# A nanobody against a Ruminococcus nucleotidyltransferase domain protein

A tyrosine, flanked along its helix by leucines and aspartates, marked the site addressed by this nanobody. The target was a nucleotidyltransferase domain protein from Ruminococcus, possibly just one domain of it. All structures and binding effects were computed, not measured, and may be mistaken.

Target: MVTLEEMLNDETIQDIIKYAKQYDLDKVVLFGSRAKGIARKFSDYDLLIYGDEPSMLDYYLFLTDEYLSPYSFDVVIDGHYSKELKEEVDNTGVVIYEKVR

Starting nanobody: QVQLQESGGGLVQAGGSLRLSCAASGTTEPFLNGGWYRQAPGKERELVAGIYGDGSTKYADSVKGRFTISRDNAKNTVYLQMNSLKPEDTAVYYCAVVLDDDSGDGGLGRYWGQGTQVTVSS

Co-folded model of the target and the binder:
Amino acid sequence: MVTLEEMLNDETIQDIIKYAKQYDLDKVVLFGSRAKGIARKFSDYDLLIYGDEPSMLDYYLFLTDEYLSPYSFDVVIDGHYSKELKEEVDNTGVVIYEKVR
Amino acid sequence: QVQLQESGGGLVQAGGSLRLSCAASGTTEPFLNGGWYRQAPGKERELVAGIYGDGSTKYADSVKGRFTISRDNAKNTVYLQMNSLKPEDTAVYYCAVVLDDDSGDGGLGRYWGQGTQVTVSS
Repeated sequence: MVTLEEMLNDETIQDIIKYAKQYDLDKVVLFGSRAKGIARKFSDYDLLIYGDEPSMLDYYLFLTDEYLSPYSFDVVIDGHYSKELKEEVDNTGVVIYEKVR
Repeated sequence: QVQLQESGGGLVQAGGSLRLSCAASGTTEPFLNGGWYRQAPGKERELVAGIYGDGSTKYADSVKGRFTISRDNAKNTVYLQMNSLKPEDTAVYYCAVVLDDDSGDGGLGRYWGQGTQVTVSS
């Protein structure tokens, strides 16, 4: 499992969190190899994001169309995932951002 | 294979109207988001209008009140009604959509049209 210290030292994870706040998302969960701590140098960032649908889509559009990065992002939005994917996220995902109510 | 077919561009006099259409083929999924973007020579591409699955919309300040985005889910089509056109609206207009095109795997697909020229003469 990726540690909080490792996430704070990951420039890309810091940007993921920064923009999650900016786009007013409710929660971001990192999953896949980076969450498990087995990522290779150029492994994708696998994200499941939560929020109202326009906010989630605007965040996705920003990462896809505008954000400059050498890494690829696999962005999954709440309500649009398989049962198998959701089970993976529930078992191995790490909440990296959650809005305080 | 998802393909977007844009239509409705052309030459029009200032004050006139055009209606752009963008139809998706190669998918049965409705759009999660549809949008129109434009790029004038020497400028960066900008969002003109967007529409989301819940029907909510957003517009660039420069087109508010003149342009209307809409969608027809039965035809998998996004429209842009452009009224009160000005010479500064001259640009190549691009349709872009977001699909949930991996129906069990959760990945989103981002697709772009080839562009259609809109030219507004004074």

Numbering is sequential along each chain and follows no antibody scheme. Substitutions always refer to the nanobody, and each variant was compared with the parent sequence, the best design up to that point.

At the outset, the nanobody's CDR1 and CDR2 met the helix around target Leu57 and Asp58. CDR3 covered target Tyr60 and reached toward the neighboring strand and loop.

## 1. D105G/G107I

D105G/G107I ranked far lower. In the parent, these CDR3 positions only grazed target Leu85 and Val75, respectively. The variant could not be placed reliably on the target, and such faint original contacts did not explain why.

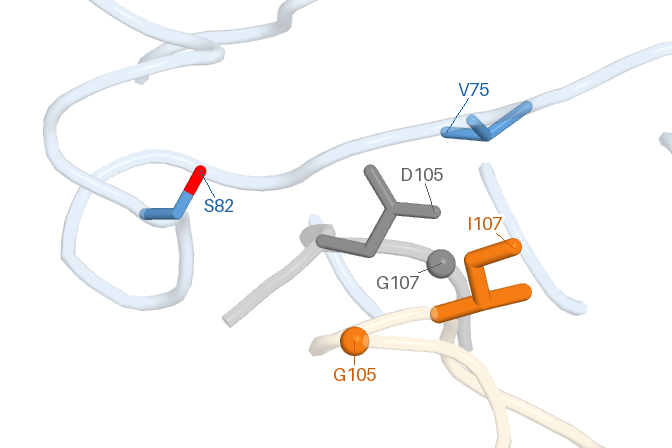
D105G/G107I overlaid on the parent pose near target Val75 and Ser82, with old side chains gray, new ones orange and target residues blue. The close-ups each come from a single predicted structure, whose polar contacts are dashed; the text follows the consensus of the predictions, so the two can differ.

## 2. S56R/G104S/G107P

S56R/G104S/G107P was strongly disfavored by the calculation. Nanobody Ser56 had brushed target Pro54, Gly107 had brushed target Val75, and Gly104 had no stable partner. No dependable binding mode emerged. Replacing glycines, especially with proline, may have restricted the shape of CDR3.

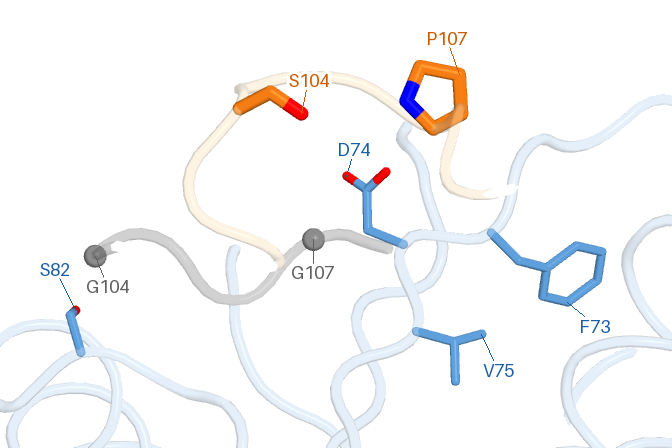
G107P and G104S overlaid on the parent pose near target Phe73, Asp74, Val75 and Ser82.

## 3. L32I/G104N

With L32I/G104N, predicted binding was greatly reduced. Leu32 of CDR1 had nestled against target Leu57 and His80, and the variant's placement was uncertain. Isoleucine branches closer to the backbone and might fit there poorly, although the CDR3 substitution could also have been responsible.

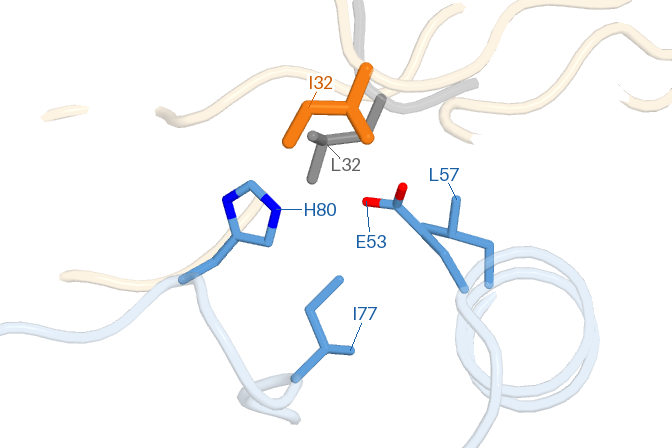
L32I overlaid on the parent pose among target Glu53, Leu57, Ile77 and His80.

## 4. Y52N/V98L

Y52N/V98L ranked far below the parent. Tyr52 of CDR2 had lain across target Pro54, Leu57 and Asp58, hydrogen bonding to the aspartate, while Val98 of CDR3 touched target Tyr60 and Leu61. No reliable complex was obtained, plausibly because asparagine lacks the ring's surface and reach.

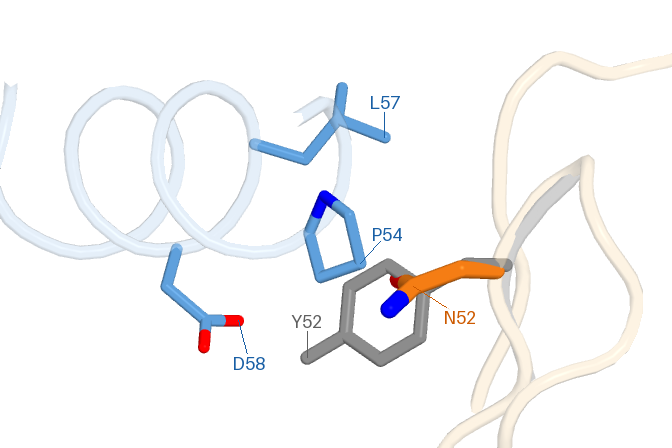
Y52N overlaid on the parent pose beside target Pro54, Leu57 and Asp58.

## 5. Y52N/G104W/L108D

Y52N/G104W/L108D was expected to hurt considerably. Besides removing the CDR2 ring, it replaced Leu108, which had rested on target Tyr60 and Ile77 and made a backbone hydrogen bond to Tyr60. A carboxylate would probably suit that nonpolar patch badly, but the variant's pose was too uncertain to tell.

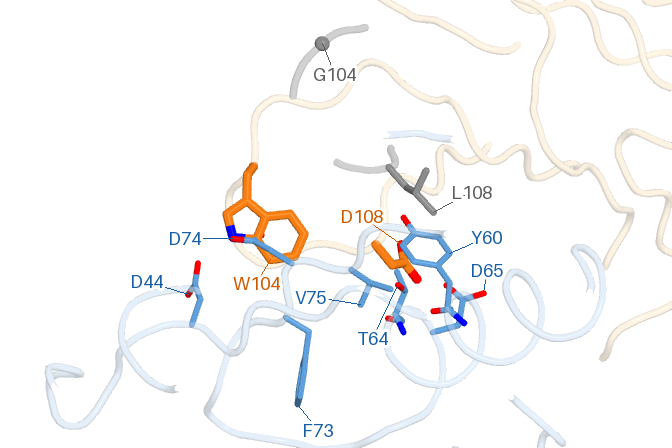
L108D and G104W overlaid on the parent pose, with target residues including Tyr60, Asp65, Asp74 and Val75.

## 6. Y52N/G106F

The calculation heavily disfavored Y52N/G106F. Gly106 of CDR3 had skimmed target Val75, Val76 and His80, where a phenyl ring might be crowded. As with the earlier Y52N variants, no trustworthy pose resulted, which cast suspicion on the shared substitution.

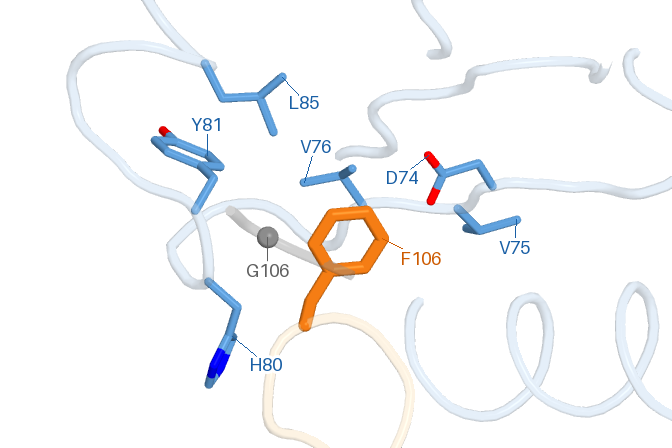
G106F with target Asp74, Val75, Val76, His80, Tyr81 and Leu85.

## 7. D54N/G107I/G109T

D54N/G107I/G109T ranked higher and became the parent sequence. Where glycine had offered little, Ile107 lay against Asp74 and Val76 of the target strand. Nanobody Leu108 gained contact with target Val75, while Val98 lost target Leu61. Nanobody Asn54 and Thr109 remained marginal, near target Pro54 and Tyr60. Better coverage of the strand was a plausible cause, though G107I had also been in variant 1, so its context apparently mattered.

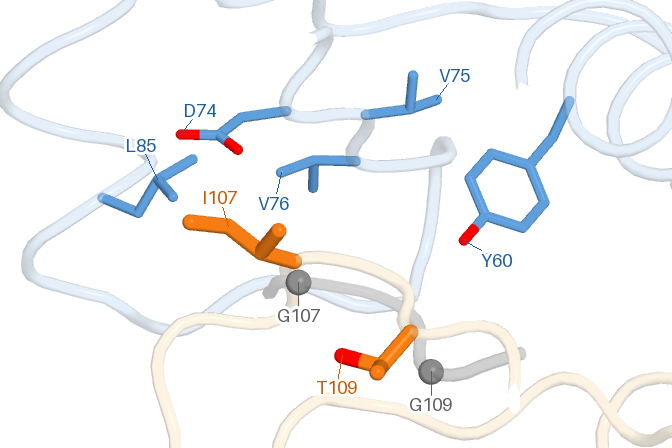
G107I and G109T with target Tyr60, Asp74, Val75, Val76 and Leu85.

## 8. N33L/D105G

N33L/D105G improved predicted binding and was carried forward. Asn33 of CDR1 had scarcely reached target Leu57 and Leu61, whereas leucine settled against both, a natural match of nonpolar side chains. Gly105 preserved a main-chain hydrogen bond with target Ser82 that Asp105 made in the current parent. Nanobody Leu108 lost its backbone bond to target Tyr60. The leucine cluster was the likeliest source of the gain, but was not tested alone.

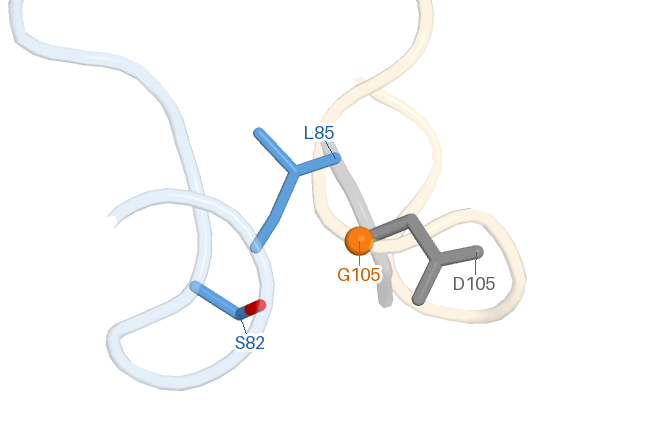
D105G beside target Ser82 and Leu85.

## 9. Y52F/G105S

Y52F/G105S ranked much lower. Phe52 still covered target Pro54 and Leu57 but, lacking the hydroxyl, lost both the hydrogen bond and the packing with target Asp58. Ser105 gave up the main-chain bond to target Ser82, although nanobody Gly104 gained a backbone bond to that residue. This partial compensation made the missing hydroxyl the stronger suspect.

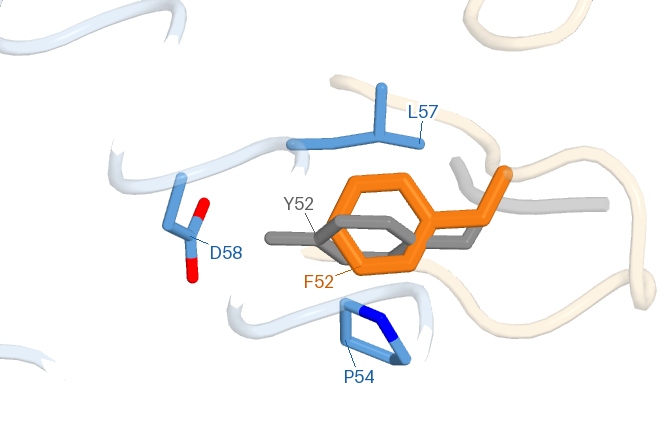
Y52F beside target Pro54, Leu57 and Asp58.

## 10. G34S/D100A

G34S/D100A was favored by the calculation and became the new parent. Asp100 of CDR3 had leaned on target His80 and hydrogen bonded to it, whereas alanine hardly reached it. Position 34 in CDR1 had no lasting target contact before or after. The contacts did not explain the gain, but suggested that this hydrogen bond was dispensable.

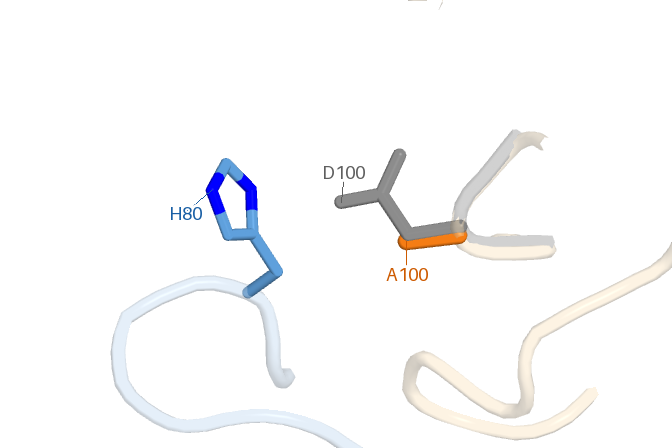
D100A beside target His80.

## 11. L33W/G105Y

L33W/G105Y left predicted binding essentially unchanged, and the parent was kept. Tryptophan covered target Leu57 and Leu61 as leucine had. Tyr105 retained the main-chain bond with target Ser82, lay against target Glu84 and Leu85, and hydrogen bonded to target Glu88. Nanobody Tyr37 also bonded to target Asp65. The added contacts brought no net advantage.

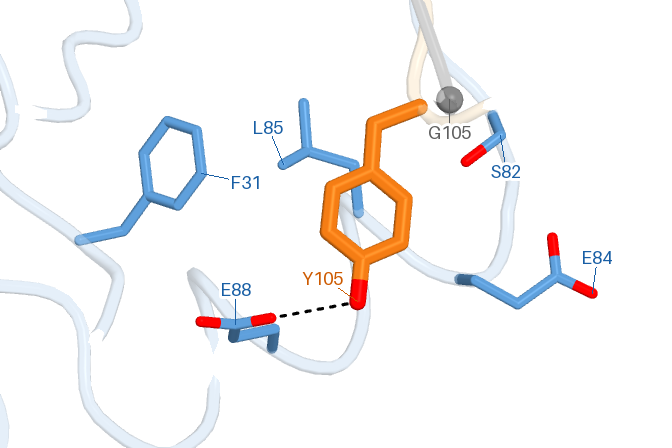
G105Y with target Phe31, Ser82, Glu84, Leu85 and Glu88.

## 12. P30G/L99M/G104R

P30G/L99M/G104R ranked about level with the parent and was not adopted. Nanobody positions 30 and 99 stayed clear of the target, and Arg104, like glycine, only grazed target Leu85. Nanobody Arg110 lost a backbone hydrogen bond to target Tyr60, present in the parent, at no evident cost.

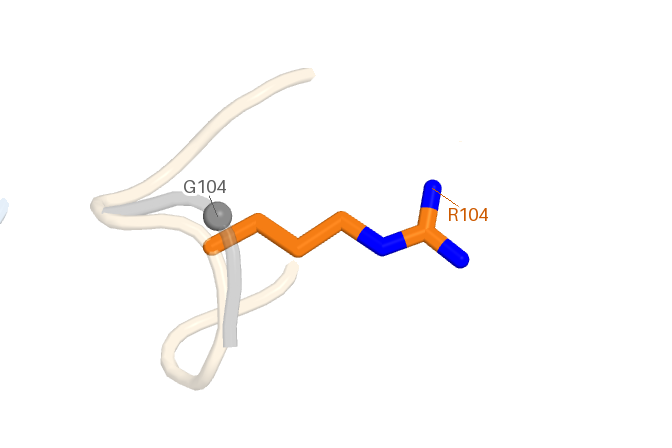
G104R, with no target residue near enough to be drawn.

## 13. Y52H/G104F

Predicted binding was reduced by Y52H/G104F. His52 kept contact with target Pro54 and Leu57 and hydrogen bonded to Asp58, but no longer lay against that aspartate. Phe104 remained peripheral, near target Leu85, and nanobody Arg110 again lost its backbone bond. The surviving bond to Asp58 may explain why the decline was milder than in variant 9.

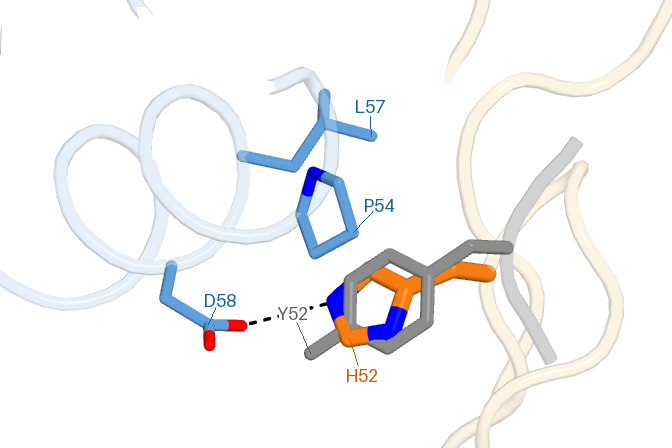
Y52H beside target Pro54, Leu57 and Asp58.

## 14. L32S/Y52M

L32S/Y52M was expected to hurt badly. Serine was too small to replace leucine against target Leu57 and His80. Met52 touched target Pro54 and Leu57 but lost Asp58, and nanobody Arg110 lost its backbone bond. New contacts, from nanobody Tyr37 to target Asp65 and from nanobody Asn54 to target Glu53, evidently did not compensate.

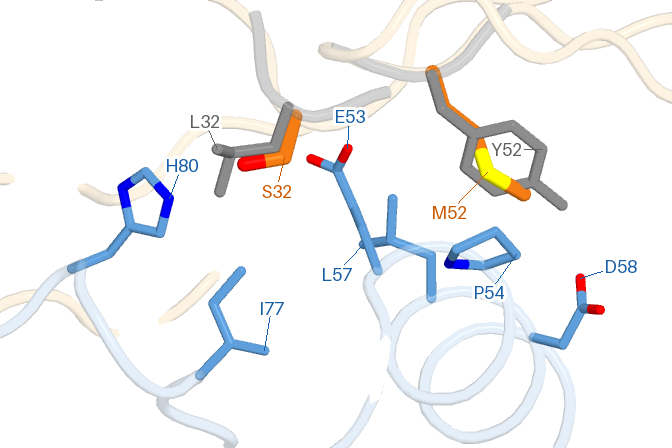
Y52M and L32S among target Glu53, Pro54, Leu57, Asp58, Ile77 and His80.

## 15. K58R/G106L

K58R/G106L ranked lower. In CDR2, arginine preserved the salt bridge that lysine had made with target Asp58. Leu106 exchanged glycine's light contacts for firmer packing against target Tyr81, but nanobody Gly105 lost its main-chain bond with target Ser82. The added bulk may have displaced the loop.

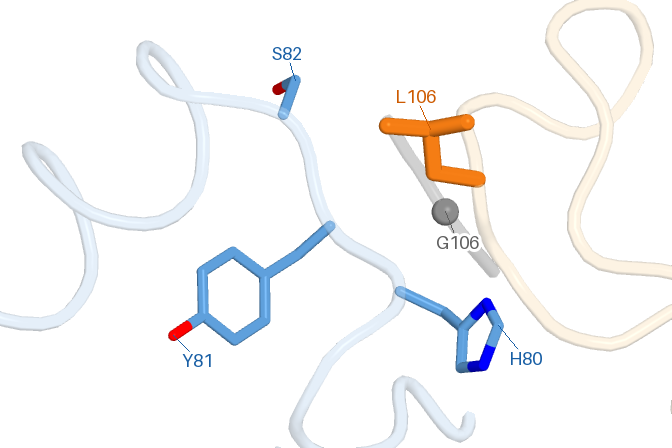
G106L beside target His80, Tyr81 and Ser82.

## 16. P30G/G104R

The calculation was largely indifferent to P30G/G104R, so the parent stayed. Nanobody position 30 remained away from the target, while Arg104 now formed a salt bridge with target Asp74. The same arginine had missed that partner in variant 12, suggesting a loose pairing of little value.

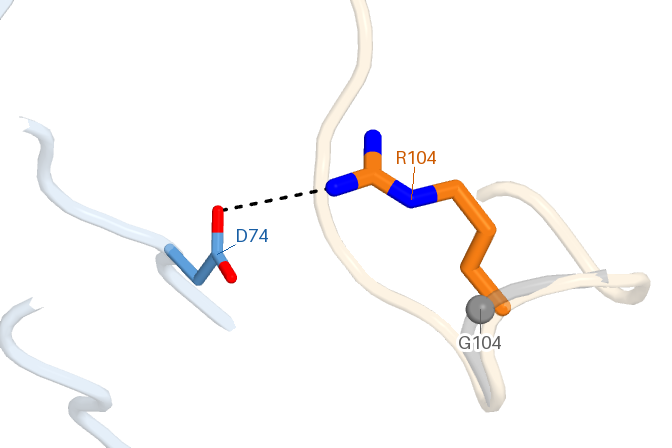
G104R with target Asp74.

## 17. G53R/I107V

With G53R/I107V, predicted binding hardly moved, and neither substitution was retained. Gly53 of CDR2 had only brushed target Glu53, whereas arginine formed a salt bridge with it and a hydrogen bond to target His80. Val107 touched target Asp74 as isoleucine had. The new polar bonds may merely have replaced interactions with water, or offset a cost of the smaller valine.

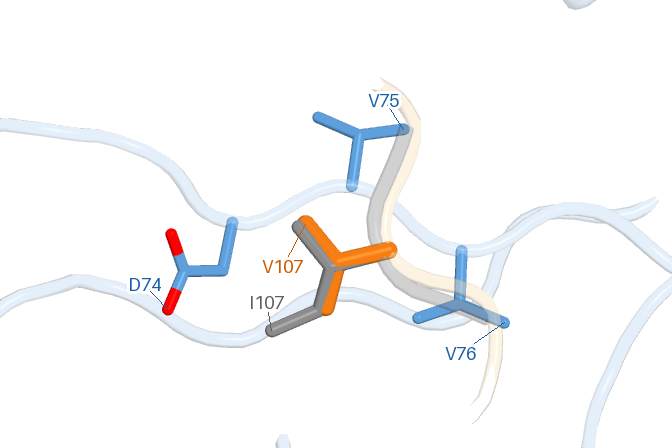
I107V beside target Asp74, Val75 and Val76.

## 18. K58Y/G105Q

K58Y/G105Q sharply reduced predicted binding. Nanobody Lys58 had paired with target Asp58, but the uncharged tyrosine found no stable partner. Gln105 kept the main-chain bond with target Ser82 and added contact with target Leu85, leaving the lost salt bridge as the more probable cause.

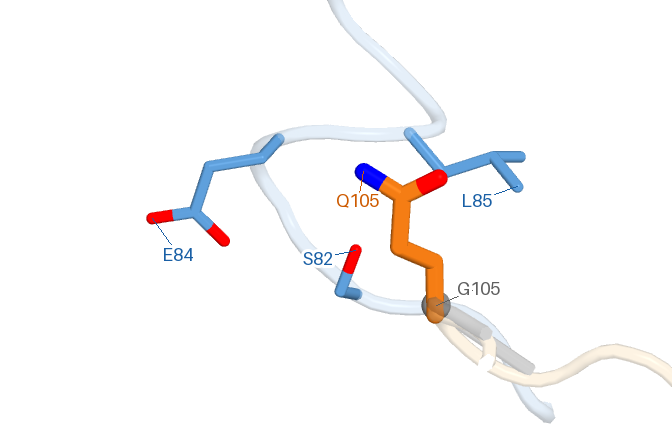
G105Q beside target Ser82, Glu84 and Leu85.

## The resulting design

Variant 10 was the best overall. It carried N33L/G34S/D54N/D100A/D105G/G107I/G109T, ranked far above the starting nanobody and had a confidently modelled interface.

Final nanobody: QVQLQESGGGLVQAGGSLRLSCAASGTTEPFLLSGWYRQAPGKERELVAGIYGNGSTKYADSVKGRFTISRDNAKNTVYLQMNSLKPEDTAVYYCAVVLADDSGGGILTRYWGQGTQVTVSS

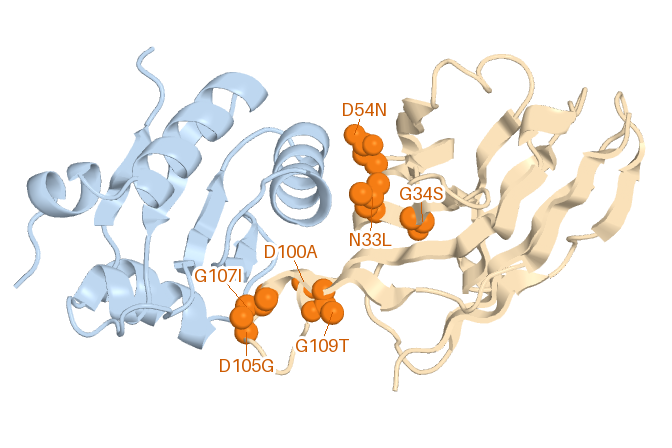
The final complex, with the target pale blue, the nanobody pale orange and side chains that differ from the start as orange spheres.

## What the predictions favored

On the target helix, the predictions favored nonpolar cover: nanobody Leu32 against target Leu57 and His80, and a large hydrophobic residue at nanobody position 33 against target Leu57 and Leu61. Target Asp58 was best served by nanobody Tyr52, offering both ring and hydroxyl, together with the positive charge of Lys58.

In CDR3, Val98 and Leu108 covered target Tyr60, and Arg110 paired with target Asp65. The target strand was met by isoleucine or valine at nanobody position 107 and by Leu108, whose main chain bonded to target Val75. The bond from nanobody position 105 to target Ser82 also used the main chain and survived with several side chains.

Since substitutions always came in combination, individual roles remained inferences. The predictions argued against replacing nanobody Tyr52 or Leu32, removing the charge at its position 58, putting an acid at 108 or adding bulk at 106. Extra salt bridges and hydrogen bonds around the rim offered no clear predicted benefit.